Editing a minibinder against a Bradyrhizobium short-chain dehydrogenase

The target is an NAD(P)-dependent dehydrogenase of the short-chain alcohol dehydrogenase family, from an unclassified Bradyrhizobium.

Target sequence: MRADVRDEAEVRVLVDKTIGLYGGLDVAFNNAGISIEKPLHQLSATEFDDVIGTDLRGVFLSMKYQIPHMLQKGGSIVVTSSSNAIATSPNRSAYSAAKRGLVGLVQAAALEYAQHGIRINTLIPGTTDTPFIRRLAGMESLPDAAWHVAIAQWAKSHVPGLQRVATAEEIAAFALVLASDDHPYTTGGQFVIDGGKTAQAG

Starting binder: SLRAMMIRFIAIFFKLLEDPEIAFKEIEKEIKKSKNKKARKEAREVLKKIKKSSSQLEKNYFLPQILYILHKNDGLEKGYAFI

The two are predicted to dock like this:
């Protein structure tokens, strides 16, 4: 199911409901995203708009309605981008544009709201072992052990640093570091956590 | 610990977008860890709402409610939004 972050009224309502539930907002994790992989000339304008509308505009809308509730007490916003914002592959033009655009969006917003005690940072993860990537590989029905052998072998050439994919938990652990007030000097940053994938030339 | 629990819920949030059925199983595991029968019952009612949701925004809205129900007495003092 596609995320509904493209609808401004729906985003506003759900953010307001979340805040009403807790009497305030301290931390927001923005992780909406879709990808459509095609040669650029075969990507329809509608498909392009879907990716931009979800992955970039949807994050803008989310932040637009989160930030006013942090102006008095401060807060922390973590925006999930992708290693494709740094180094990408063919057939990912709309996705890469959106994910790179998030860096600029976050940098500008972080500067605007730093004096309100609002920290805004970009998380840039590499390939992560999730149920989604296992299903895309067509290995959903395999035993877990067989899947882990297959993805470890793939990572030896595709993650040139650590030669393994990340777990969702270790990406989440770093997301929590960014969200935490333990590092209050950290705002407007781009934090690559990709096992060394994008550190290598070529 | 509170840190380890938060890591698990953020990881569940990442999975909820990509494979809701796996995320639902992991939420139930977190519910079962609670010794508080009332909290487990309340959290399961919210999980039913997550499962019925047709919208990813609604699923994301309900996930922090489960976190709060299960852990509000464990030093959880912050309001969280997942989007």
């Amino acid at each position: 199911m596609r995320a509904d972050v493209r609808d401004e009224a729906e985003v506003r309502v759900l953010v307001d409901k979340t805040i009403g539930l807790y009497g305030g907002l301290d931390v927001a994790f923005n992780n909406a995203g879709i990808s459509i992989e095609k040669p650029l000339h075969q990507l329809s304008a509608t498909e392009f708009d879907d990716v931009i509308g979800t992955d970039l505009r949807g994050v803008f809308l989310s932040m637009k309605y989160q930030i006013p509730h942090m102006l008095q007490k401060g807060g922390s916003i973590v925006v999930t981008s992708s290693s494709n914002a740094i180094a990408t592959s063919p057939n990912r033009s709309a996705y890469s544009a959106a994910k790179r655009g998030l860096v600029g969006l976050v940098q500008a917003a972080a500067l605007e709201y730093a004096q309100h005690g609002i920290r805004i940072n970009t998380l840039i993860p590499g390939t992560t072992d999730t149920p989604f990537i296992r299903r895309l590989a067509g290995m959903e029905s395999l035993p877990d052990a067989a899947w882990h052998v297959a993805i470890a072998q793939w990572a030896k050439s595709h993650v040139p640093g650590l030669q393994r994919v990340a777990t969702a938990e270790e990406i989440a652990a770093f997301a929590l570091v960014l969200a935490s007030d333990d590092h209050p000097y950290t705002t407007g940053g781009q934090f690559v956590i990709d096992g060394g994938k994008t550190a290598q030339a070529g | 610990s509170l840190r380890a629990m938060m890591i698990r819920f953020i990881a569940i949030f990442f999975k909820l977008l990509e494979d809701p059925e796996i995320a639902f199983k992991e939420i139930e595991k977190e519910i079962k860890k609670s010794k508080n029968k009332k909290a487990r019952k309340e959290a399961r009612e919210v999980l039913k709402k997550i499962k019925k949701s047709s919208s990813q925004l609604e699923k994301n809205y309900f996930l922090p409610q489960i976190l709060y129900i299960l852990h509000k007495n464990d030093g959880l003092e912050k309001g969280y939004a997942f989007i």

Every structure and change in binding described here was predicted by computer, and none was measured.

Round 1 made the binder edits I7A and Y80F. I7, in the first helix, rested against target E169 and A173, while Y80, in the binder's strand, lay on target V27 and F29. By the model, this design was less likely to bind, so the parent sequence stayed. F80 kept the tyrosine's partners, but A7 only grazed the target helix. Lost nonpolar bulk at position 7 is the likelier cause, though the edits were not separated.

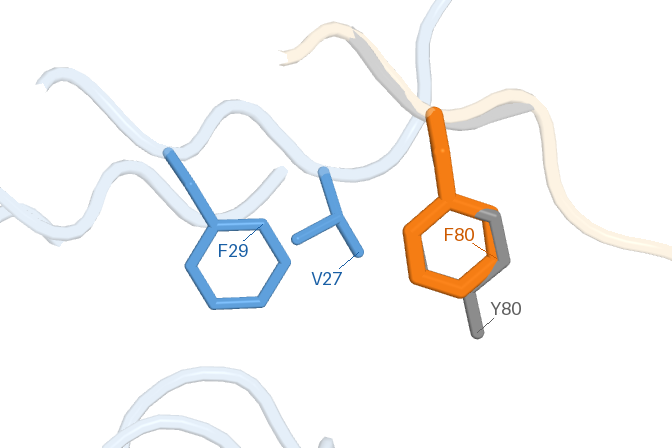
Y80F beside target V27 and F29, with the old side chain in gray, the new one in orange and target residues in blue. Only one of the repeated predictions is pictured each time, with dashes for its possible hydrogen bonds; some don't hold up in repeat predictions, and the text doesn't count them.

Round 2 tried A11L and F14L in the first helix. A11 sat against target A168 and E169, and F14 against target N31, I171 and A172. The model rated the pair less likely to bind, and it was dropped. L11 reached target A172 as well, but L14 hardly met the target, and binder K15 lost its salt bridge to target E169. Perhaps leucine could not fill the ring's space, or extra bulk at position 11 nudged the helix.

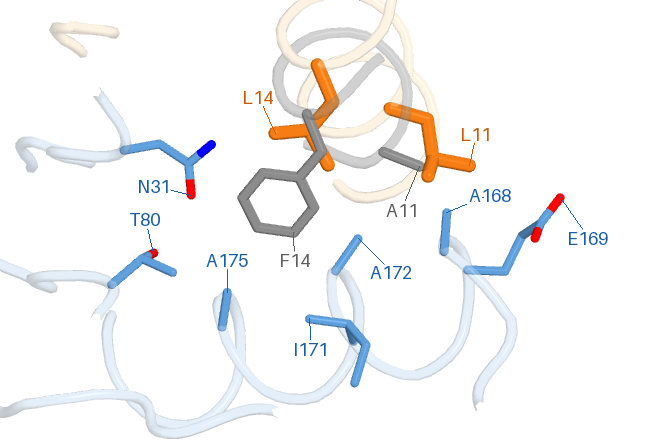
F14L and A11L near target N31, A168, E169, I171 and A172.

Round 3 combined I7D with L57Y. I7 touched target E169 and A173, and L57, in the fourth helix, nestled among target D4, V5, E10, V11 and L14. Binding became far less likely in the model, and the parent sequence was kept. The binder could not be placed reliably, so there were no new contacts to read. An aspartate near target E169 could be repelled, and a tyrosine could be too large for the leucine's niche.

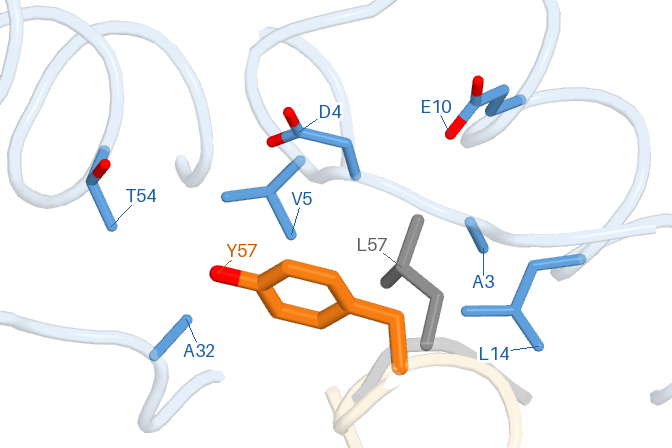
L57Y with target D4, V5, E10 and L14.

Round 4 brought R3L and L17I. Binder R3 only brushed target L176, and binder L17 did the same at target N31 and G33. The result was less likely to bind, by the model, and was set aside. L3 now leaned on target L176 and I17 on target N31, so the added contacts do not explain the decline.

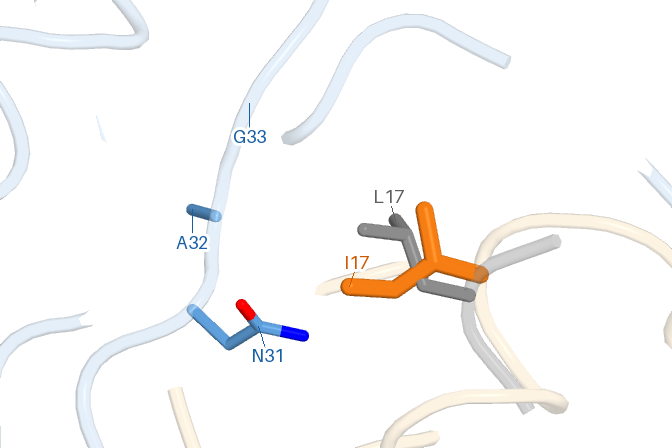
L17I next to target N31, A32 and G33.

Round 5 changed a binder loop with S54D and S55N. S54 skimmed target M1, and S55 hydrogen-bonded to target D4. The model found binding about as likely as before, and neither edit was kept. D54 had no lasting partner, while N55 hydrogen-bonded to target E10. Trading one acidic partner for another was probably an even exchange.

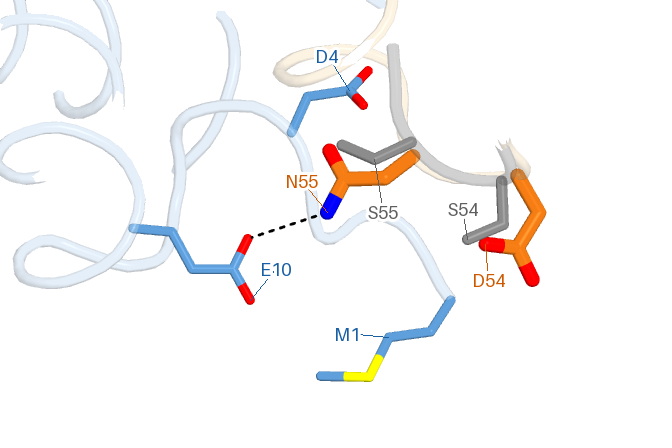
S55N and S54D near target M1, D4 and E10.

Round 6 paired F14I with Y68I. Binder F14 lay against target N31, I171 and A172, and Y68, in the fourth helix, against target Y22. This design was far less likely to bind in the model and went no further. I14 held only target A172. I68 touched target L21 and Y22, but binder Y61 lost target T18, and binder P64 lost a backbone hydrogen bond to target Y22. As in round 2, a smaller residue at position 14 covered less surface, which may account for part of the drop.

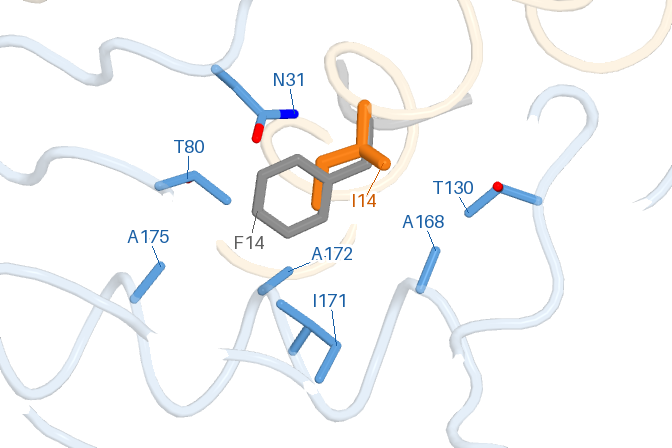
F14I among target N31, I171, A172 and A175.

Round 7 tested E18Q and Y61F. Binder E18, in a loop, contacted target T130 and F132, with a hydrogen bond to T130 and a backbone one to R135. Binder Y61 lay along target L14, K17 and T18. The model judged this version more likely to bind, and it became the parent sequence. Q18 kept target F132 and R135 but let go of T130, and F61 touched target L14, K17 and L21. A ring without a hydroxyl may suit that leucine-rich surface, and removing a negative charge may also have helped. Neither edit can be credited alone.

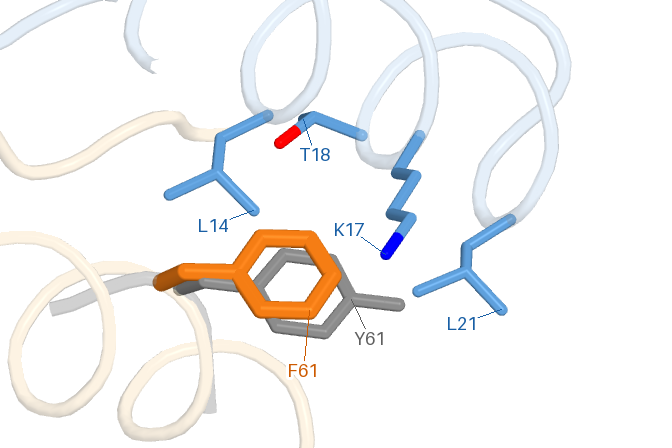
Y61F against target L14, K17, T18 and L21.

Round 8 introduced D19S and Y68L. Binder D19 sat against target P131, and binder Y68 against target Y22. By the model, the chance of binding fell sharply, so both were discarded. S19 stayed on target P131 and added a hydrogen bond to R135, and L68 still met target Y22. Elsewhere, binder P64 lost target Y22 and binder Y80 lost target F29, although other contacts appeared. These mixed shifts do not clearly explain so large a fall.

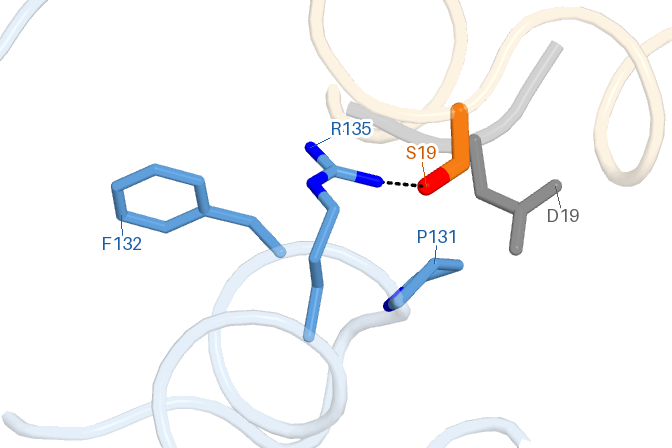
D19S with target P131, F132 and R135.

Round 9 made F13Q and P64T. Binder F13 rested on target F29 and N31, and P64, within the fourth helix, on target Y22. The edited binder was more likely to bind, by the model, and took over as the parent sequence. Q13 stayed beside target N31 and hydrogen-bonded to the backbone of target F29, while T64 kept Y22. Glutamine may satisfy an exposed polar group on the target strand, and replacing proline restores a backbone NH that could steady the helix. Either might have outweighed the few contacts lost elsewhere.

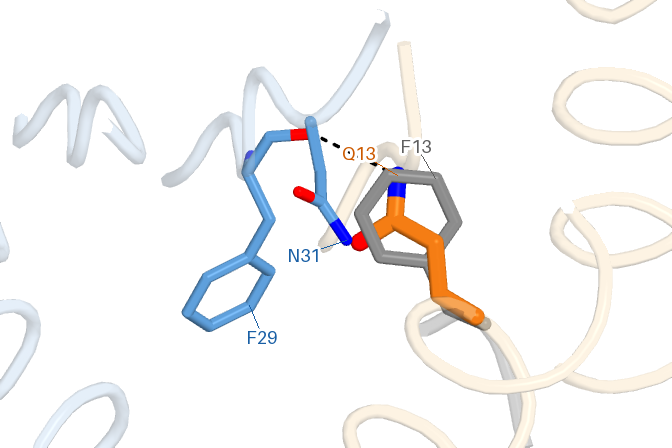
F13Q beside target F29 and N31.

Round 10 tried F14K and L76M. Binder F14 still met target N31, I171 and A172, while binder L76 was only in glancing contact with target Y22. The model made this one less likely to bind, leaving the parent sequence unchanged. K14 merely grazed target T80, M76 found no stable partner, and binder Q13 lost its bond to the target F29 backbone. Like leucine and isoleucine, lysine apparently could not replace the ring, and its charge would fit poorly on this largely nonpolar patch.

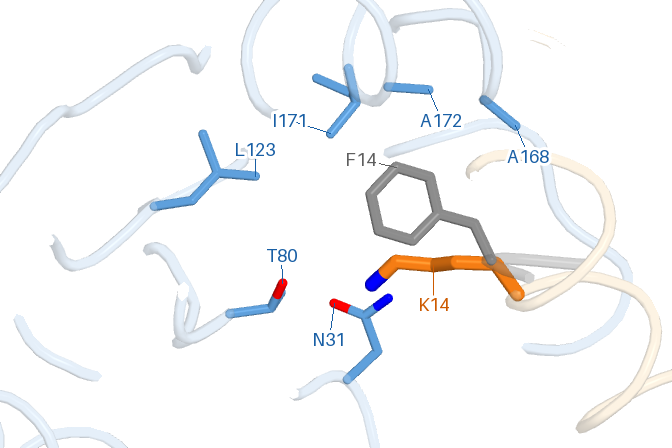
F14K near target N31, T80, I171 and A172.

Round 11 turned to the binder's strand region with G79K and A81I. Both old residues paired backbone to backbone with the target, G79 with D26 and V27, and A81 with V27 and F29. The modelled likelihood of binding was essentially unchanged, and the edits were not adopted. The pairing survived, while K79 added target Y22, G24, L25 and D26, and I81 added target V15, T18, L25 and A28. That so much new contact brought no gain suggests the backbone bonds matter most here.

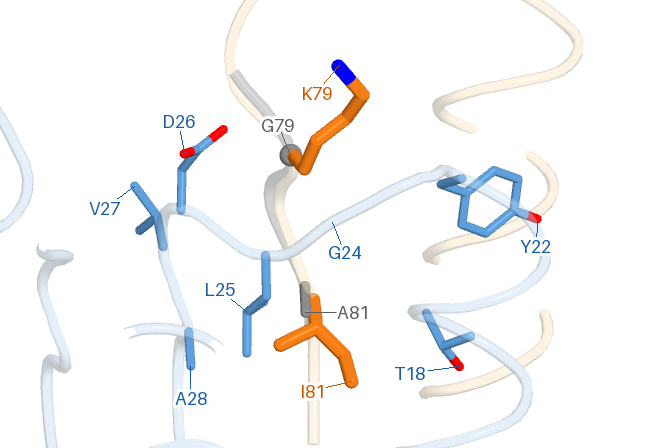
G79K and A81I with target T18, Y22, L25, D26, V27 and A28.

Round 12 combined Y68Q with G79K. Binder Y68 now covered target L21 and Y22, and G79 made its backbone bonds to target D26 and V27. Binding was neither more nor less likely by the model, so the parent sequence stood. Q68 retained only target Y22, and K79 repeated its earlier contacts. Position 68 therefore seems not to require an aromatic ring, at least alongside K79.

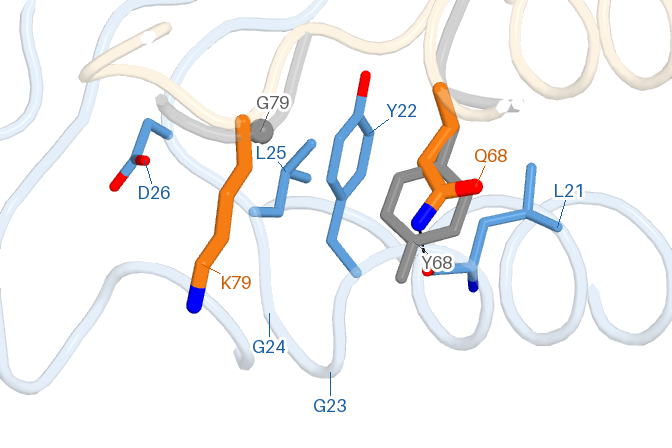
G79K and Y68Q near target L21, Y22, G24, L25 and D26.

Round 13 paired I22V with G79K. Binder I22, in the second helix, was just within reach of target P131, and G79 was paired with target D26 and V27. The model saw no real change, and nothing was carried forward. V22 settled against target P131 and K79 behaved as before, which suggests both positions have some latitude.

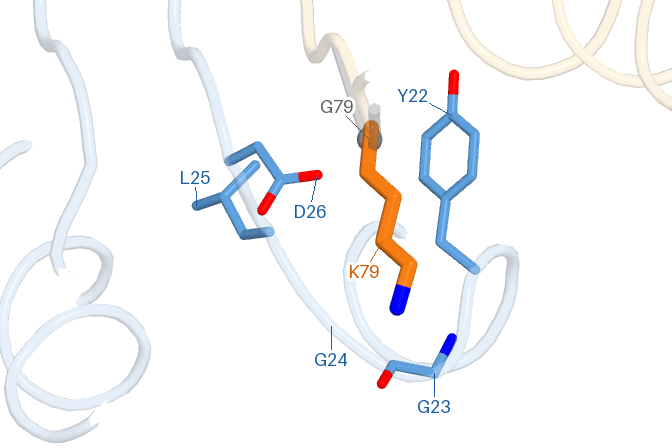
G79K beside target Y22, G24, L25 and D26.

Round 14 used Y68R and F82W. Binder Y68 lay over target L21 and Y22, and binder F82 over target F29. The model put this design as far less likely to bind, and it was rejected. R68 kept only target Y22, W82 stayed on target F29, and binder Q65 lost target L21. Since Q68 had also given up L21 without a net penalty, arginine's charge or tryptophan's bulk may be responsible, but the contacts do not settle it.

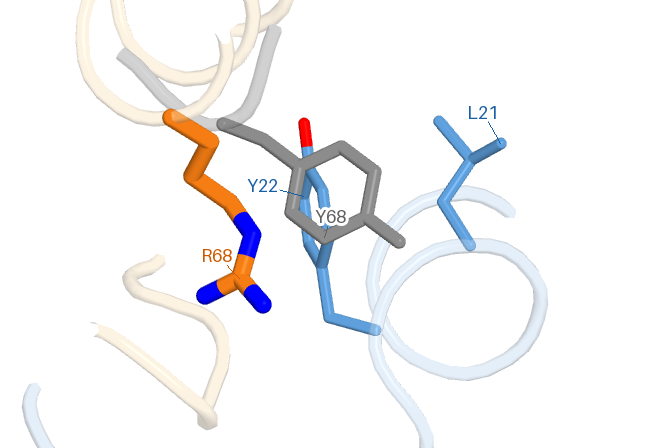
Y68R with target L21 and Y22.

Round 15 made M6R and I7T. Binder M6 touched target L176, and binder I7 touched target E169 and A173. By the model, binding was much less likely, and the parent sequence remained. R6 still lay on target L176, T7 shifted to target A172 and A173, and binder Q13 lost its bond to the target F29 backbone. Charged and polar side chains probably suit this nonpolar face poorly, consistent with the declines when position 7 was alanine or aspartate.

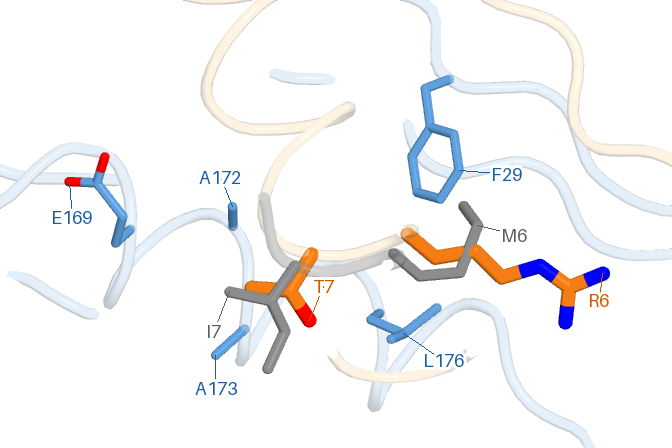
I7T and M6R near target E169, A172, A173 and L176.

The best design overall was the one from round 9, carrying F13Q, E18Q, Y61F and P64T. The model placed it confidently and rated it far more likely to bind than the starting binder.

Final binder: SLRAMMIRFIAIQFKLLQDPEIAFKEIEKEIKKSKNKKARKEAREVLKKIKKSSSQLEKNFFLTQILYILHKNDGLEKGYAFI

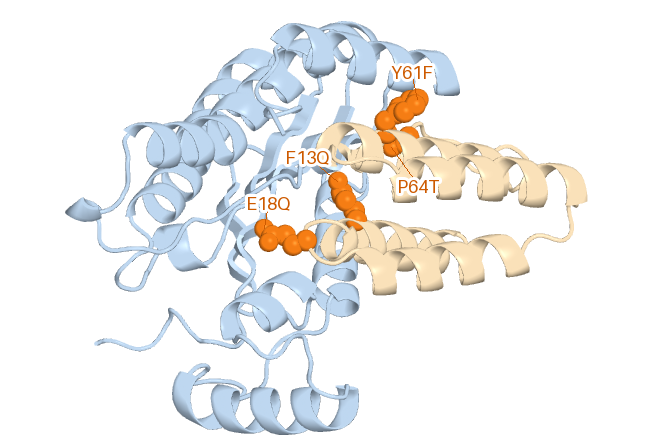
The final complex, with the target in pale blue, the binder in pale orange and side chains that differ from the start as orange spheres.

For this target, the predictions favor a nonpolar first-helix face, with binder M6, I7, I10, A11 and F14 against the target helix from A168 to L176, and binder K15 paired with target E169. Every design that replaced I7 or F14 was predicted to bind less well, so keep isoleucine and the aromatic ring there and avoid smaller, polar or charged substitutes. The model preferred designs with glutamine at binder position 13, by the target F29 backbone, and at position 18, by target F132 and R135.

On the fourth helix, the predictions favor leucine at 57 against target V5, V11 and L14, phenylalanine at 61 along target L14 to L21, and threonine at 64 beside target Y22. Tyrosine is the safest choice at 68, where glutamine was tolerated but isoleucine, leucine and arginine each appeared in much poorer designs. Binder residues 79 to 83 should keep their backbone pairing with target D26 to N31, where larger side chains brought no predicted gain. Because all edits came in pairs, each of these preferences is an inference.